Antibody Fv mutants against a response regulator receiver protein

The binder covered a patch of helices and loops on a response regulator receiver protein from the Microgenomates group. The helices offered aromatic and aliphatic side chains, while the neighbouring loops mixed acidic residues with other polar and nonpolar ones. Nothing was measured: the structures were predicted, and each mutation's effect was inferred from the prediction's interface score.

Target sequence: MKKILIIEDDFYIRSLYRQSFLNANYEVDEAADGDEALNLFKTRNYDIILLDIMLPRVNGLDVLRIIRSIASPKSKTSVFVMTNLGSGNETNEAMKIGANKCILKANYEPHQLVKEVDDYLLSKNTANASSQTTVPQSSS

Starting Fv: VH: DVQLKQSGPGLVQPSQSLSITCTVSGFGFTTLSYHWVRQSPGKGLEWLGVIIEFGVGFYNAAFISRLTISKDNSKSQVFFKMNSLQANDTGIYYCGRALSSTIIGYWGQGTSVTVSS VL: DIQMTQTTSSLSASLGDRVTISCRASQDVGNRVNWYQQKPDGTVKLLIYYSSNLYSGVPSRFSGSGSGTDYSLTISNLEQEDIATYFCQQYNGKVLTFGGGTKLEIK

Co-folded model of the target and the binder:
């Protein structure tokens, strides 16, 4: 089962995303601010994180910087940065820090966002399977 | 400058429907959330519901059976329709525009609604 | 639903005074508390969001504090224009709930 962390201050947007990913068979954790998010990140592993750039009291990019700075393979967890307004500066900075994709919320209904995440994880798993390929799958 | 201008009737007969239009000035209408809150003598300020980006509504359970919130992005208008009004629905009805979160940042002028027999 | 309680329903103070209005949530709301001012004409404005952040254009004599279940709004150097009813409001869930309000009068 794929695991996602949704970091979004807006309860209604977060609820809508949560339900959409539950319907797509994800295990879903939620955080409404950066402190909740980082606490969950410390104690659990995720296949992907959805990170709103606009969080209370902190810039979501600061959360991303912390995630990318830890001395652990978890620092490479896939992160999609979510934004309400398509500022080129914020998008460019997110990619520099290490976001895997930036999503303009207005362009994606929840089911389309699920598809973007599914397609991304499938592409990543196909690449990982090729490199790992020790295929002791059914035979082990 | 952001303004929310409300229109709608001030006097409603019991069992009738209440319709209020909230017209929003400023840009960014489509990506923002819009709340409805009423104020009554017996219950004070009471949240009724919200319409968010994508046109999805979330409603206070006490009102969900008779309240619909909708919007028209091309006109920058939010619509409030509540059916089956009774005397205890008398009050002032406000629309509100959320900031970049669920925080109501701007309020309309209010629509005074009296439900009389 | 999360209840927000303002135990003081009205308050009288003199110009220049420092006034504190209290608000208690029935459970921890994670600083997701706003403060609103409702003028006698019904006009409502946001003062403070996320417990302590002053909204743009609000005079600096307004401040907010608190955490967990206990929150407060402070007005320093009270002015005539501060005659209003003040509401706390939480947004830590689906349903937004408001305190009963504290009406501030100048004596």

Numbering is sequential along each chain and follows no antibody scheme. Binder residues are marked VH or VL.

In the starting model, target Y12 was surrounded by VH W47, V50, I52, F58 and T102. VL K94 made a backbone hydrogen bond to it and lay against target F11. VH F54 covered target L16, Y108, E109 and P110, and VH T31 met target A106. Among the loops, VL R32 formed salt bridges with target D9, D33 and E36, while VL Y50 hydrogen-bonded to target D33 and rested on target P56 and R57. This design was the current lead at the outset.

Mutant 1. VH F58D + VL R32L, in CDR-H2 and CDR-L1, was far inferior by the score and was dropped. VH F58 had leaned on target Y12, and VL R32 had paired with the acidic residues; the mutant could not be placed reliably on the target. An aspartate is a poor substitute for an aromatic ring, and a leucine cannot form salt bridges, so either mutation could have been responsible.

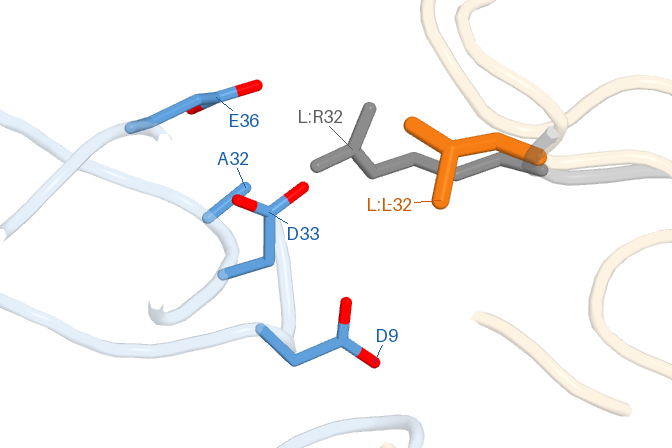
VL R32L overlaid on the earlier design's pose, with the old side chain in gray, the new one in orange and target D9, A32, D33 and E36 in blue. The close-ups each come from a single predicted structure, whose polar contacts are dashed; the text goes by what most predictions agree on, which may be fewer bonds.

Mutant 2. With VH S100K + VL Y50G, in CDR-H3 and CDR-L2, the predicted effect was about neutral, and the current lead stood. The serine had only grazed target M54 and N84. The lysine formed salt bridges with target D9 and D52, lay against target M54 and hydrogen-bonded to its backbone, but also approached the positive charge of target K105. The glycine gave up the tyrosine's contacts with target D33, P56 and R57. Gains and losses may have cancelled.

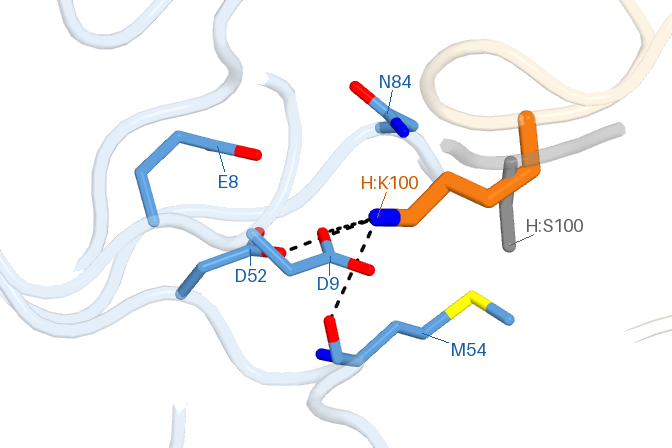
VH S100K with target E8, D9, D52, M54 and N84.

Mutant 3. VH V50P, at the start of CDR-H2, made the modelled interface deteriorate sharply and was discarded. The valine had been part of the enclosure around target Y12, and no dependable pose emerged with proline. Proline restricts the backbone and lacks an amide hydrogen, so it may have distorted the strand supporting that enclosure.

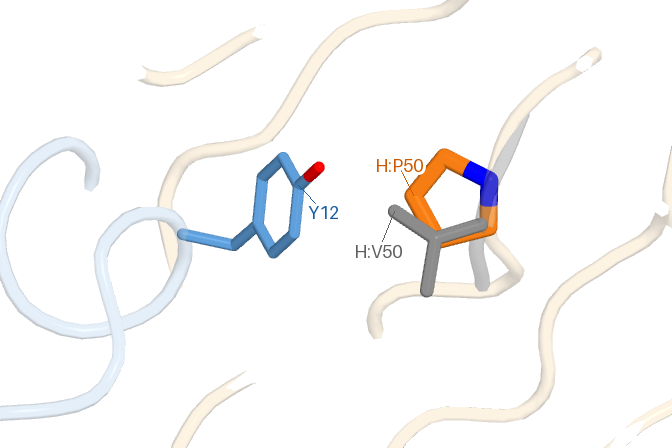
VH V50P superimposed on the earlier design's pose, beside target Y12.

Mutant 4. VL R32T + VL G93D, in CDR-L1 and CDR-L3, was expected to hurt greatly and was not kept. The arginine had supplied salt bridges and the glycine had just brushed target F11 and Y12, but the mutant's placement was too uncertain to assign contacts. Removing a positive charge and adding a negative one probably suited the acidic surface poorly, although lost glycine flexibility could also have mattered.

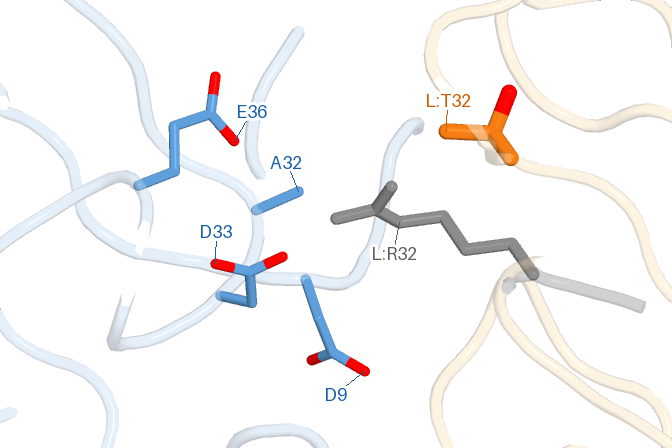
VL R32T with target D9, A32, D33 and E36.

Mutant 5. For VL K94T in CDR-L3, the predicted effect was strongly negative, so the lysine stayed. It had lain against target F11 and made a backbone hydrogen bond to target Y12; the threonine mutant had no well-defined binding position. A short, branched side chain may have failed to replace the lysine's long aliphatic stem, or may have altered the loop's shape.

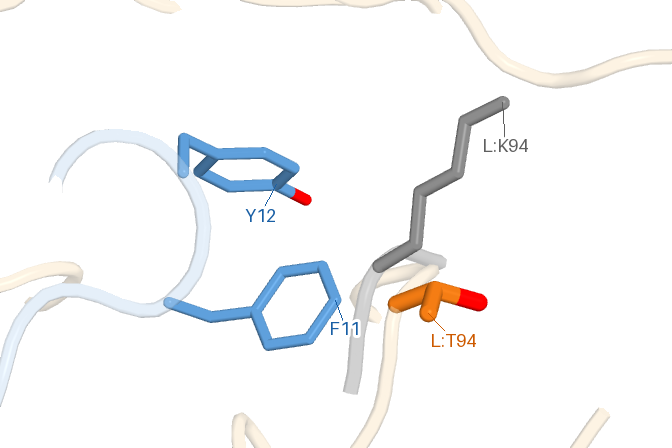
VL K94T with target F11 and Y12.

Mutant 6. VL V95P, the next position in CDR-L3, was much inferior by the score and was set aside. The valine had made no consistent contact with the target, and the mutant complex was not predicted with confidence, so contacts did not explain the result. Proline may have displaced the neighbouring VL K94.

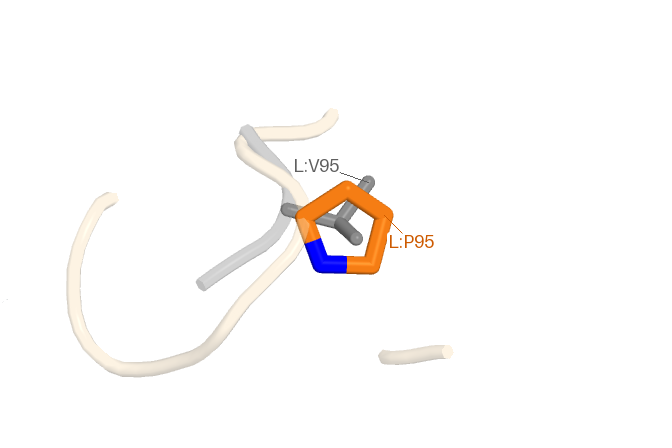
VL V95P overlaid on the earlier design's pose, with no target residue near enough to draw.

Mutant 7. With VH T102K + VL R32K, in CDR-H3 and CDR-L1, the modelled interface deteriorated severely, leaving the current lead in place. The threonine had touched target D10 and Y12 and the arginine had bridged the acidic residues; no trustworthy pose showed what the lysines did. Lysine keeps arginine's charge but lacks its flat guanidinium group, which pairs well with carboxylates. Equally, a long side chain at VH 102 may have crowded target Y12.

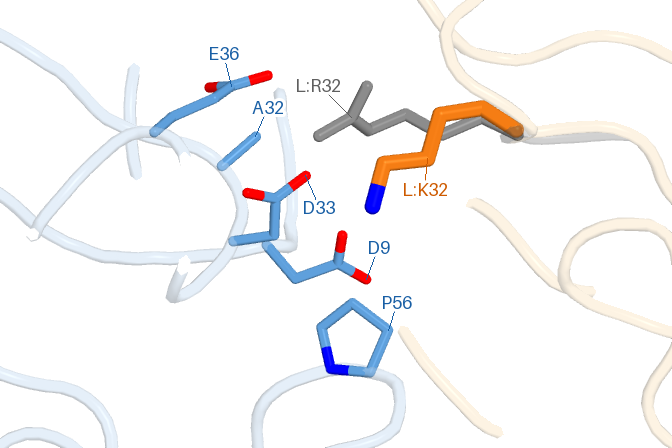
VL R32K laid over the earlier design's pose, with target D9, A32, D33, E36 and P56.

Mutant 8. VH T102S in CDR-H3 was superior by the score and became the current lead. Where the threonine had pressed on target D10 and Y12, the serine only skimmed Y12. The adjacent VH S101, however, gained contact with target D9 and a hydrogen bond to its backbone. Removing a methyl group apparently let the loop settle against the target, so the benefit may have come through a neighbour.

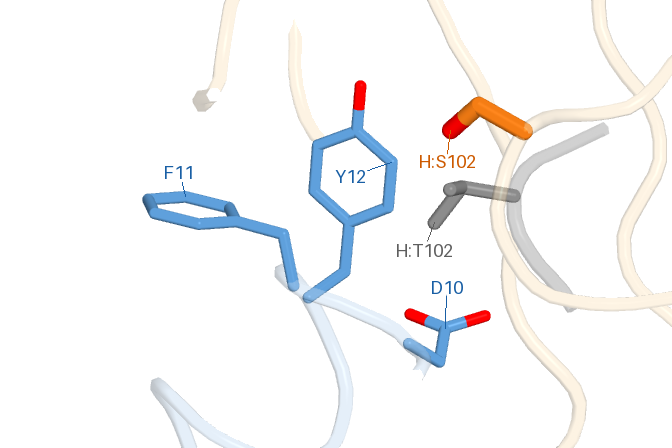
VH T102S with target D10, F11 and Y12.

Mutant 9. VH F54W + VH S101A, in CDR-H2 and CDR-H3, had a positive predicted effect, and both mutations were carried forward. In the preceding lead, the phenylalanine had contacted target I13, Y17, E109 and P110. The tryptophan kept these and also reached target L16. The alanine stayed against target D9 and D10 but lost the serine's hydrogen bond. The larger ring plausibly filled the mostly nonpolar helical surface better, though neither mutation was tested alone.

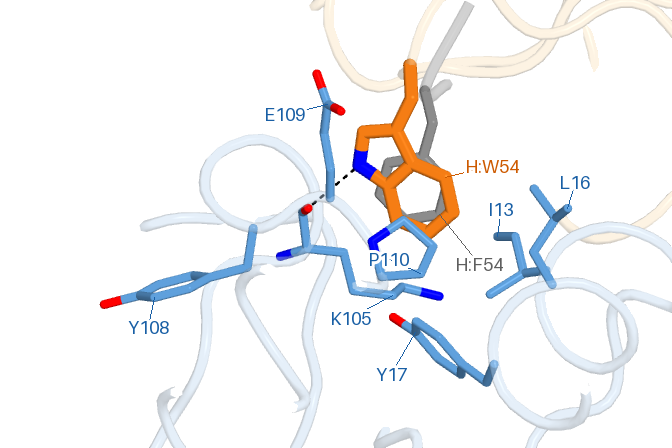
VH F54W with target I13, L16, Y17, K105, Y108, E109 and P110.

Mutant 10. VL K94P in CDR-L3 was inferior by the score and was not adopted. Proline preserved both the contact with target F11 and the backbone hydrogen bond to target Y12, and VL R32 gained a salt bridge with target E36. The contacts therefore did not account for the decline. Together with the threonine result, it suggested that this position preferred a long, flexible side chain.

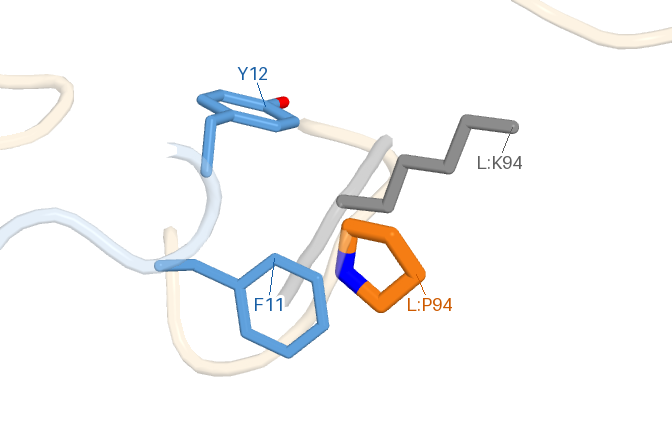
VL K94P with target F11 and Y12.

Mutant 11. With VH E53L in CDR-H2, the modelled interface improved, and the mutant became the current lead. The glutamate had scarcely reached target N84 and K105, whereas the leucine nestled against target I13, K105 and A106. Elsewhere, VH T31 gained contact with target N84, VH W54 met target Y108 and VH S100 hydrogen-bonded to target D9, while VH A101 lost target D10. Despite the nearby target lysine, the glutamate had formed no salt bridge, and nonpolar packing seemed to serve this spot better.

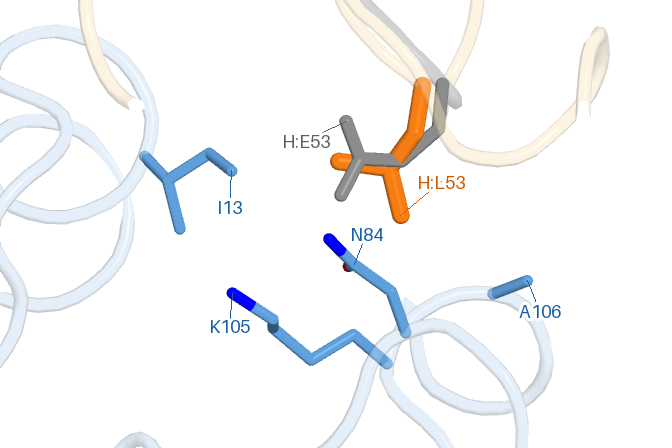
VH E53L with target I13, N84, K105 and A106.

Mutant 12. VH T31I + VH A101F, in CDR-H1 and CDR-H3, was expected to hurt badly, and neither mutation was retained. Both larger residues touched more of the target: the isoleucine added target L85 and A106 to N84, and the phenylalanine added target D10 to D9. However, VH L53 lost contact with target I13, and VL Y50 lost its hydrogen bond to target D33. The extra bulk may have shifted the binder, or the phenyl ring may have shielded the aspartates from water without offering a polar partner.

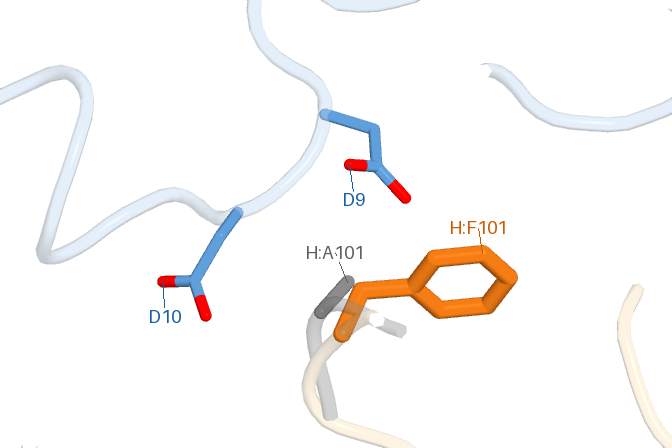
VH A101F with target D9 and D10.

Mutant 13. VL N31Y in CDR-L1 was roughly equivalent by the score, so the current lead was unchanged. Neither asparagine nor tyrosine made a lasting contact with the target. Although next to VL R32, this position appeared to lie outside the interface.

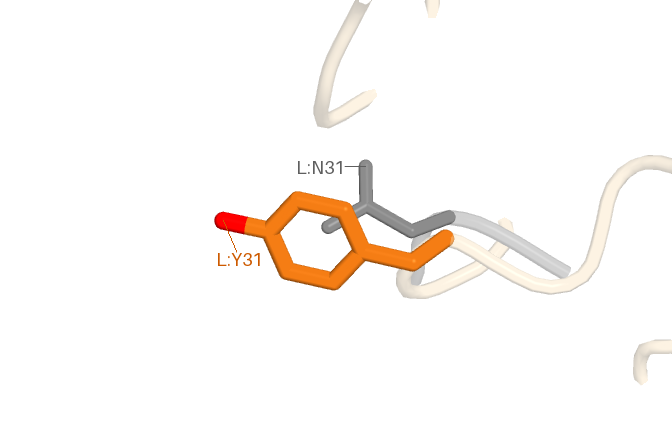
VL N31Y, with no target residue close enough to be shown.

Mutant 14. VH T31A + VH L32F, both in CDR-H1, was expected to help and was kept. The alanine retained the threonine's contact with target N84 and added a backbone hydrogen bond to it. The leucine had had no stable partner on the target, but the phenylalanine lay against target N84 and L85. VH S100 exchanged its hydrogen bond to target D9 for contact with target M54, VH A101 regained target D10, and VL R32 recovered a salt bridge with target D9. The smaller residue may have let the backbone approach while the ring covered new surface, but their contributions were not separated.

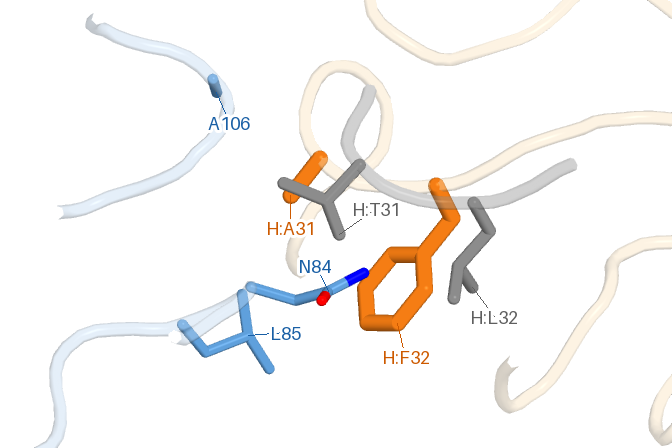
VH T31A + VH L32F with target N84, L85 and A106.

Mutant 14 was the best design overall, far superior to the start by the score and with a confidently predicted interface. It carried VH T31A + L32F + E53L + F54W + S101A + T102S, with VL unchanged.

Final Fv: VH: DVQLKQSGPGLVQPSQSLSITCTVSGFGFTAFSYHWVRQSPGKGLEWLGVIILWGVGFYNAAFISRLTISKDNSKSQVFFKMNSLQANDTGIYYCGRALSASIIGYWGQGTSVTVSS VL: DIQMTQTTSSLSASLGDRVTISCRASQDVGNRVNWYQQKPDGTVKLLIYYSSNLYSGVPSRFSGSGSGTDYSLTISNLEQEDIATYFCQQYNGKVLTFGGGTKLEIK

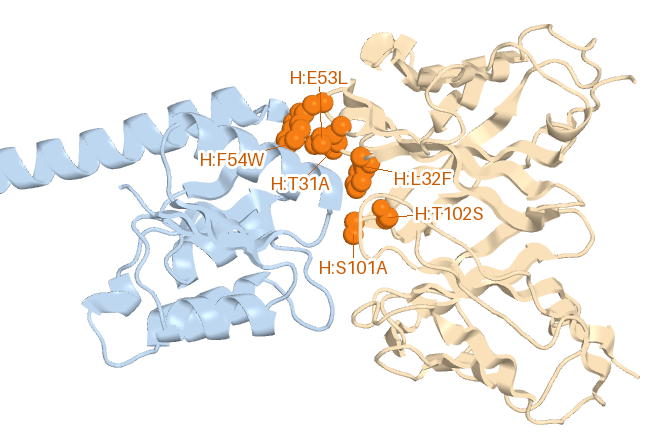
The whole final complex, with the target in pale blue, the binder in pale orange and side chains that differ from the start as orange spheres.

Against this target, the predictions favored a nonpolar CDR-H2 over the helices. VH V50, I52 and F58 enclosed target Y12, VH L53 met target I13, K105 and A106, and the large ring of VH W54 spanned target I13, L16, Y17 and Y108 to P110. They also favored small residues at VH 101 and 102, near target D9, D10 and Y12, and a small residue followed by an aromatic one at VH 31 and 32, against target N84 and L85.

On VL, the favored design kept R32 facing target D9 and D33, Y50 on target P56 and R57, and the long side chain of K94 along target F11 and Y12. Every mutant lacking VL R32 fared far worse, although each carried a second mutation. The predictions also argued against proline at VH 50, VL 94 or VL 95, threonine at VL 94, and adding bulk at VH 31 and 101 together, even where that bulk made new contacts.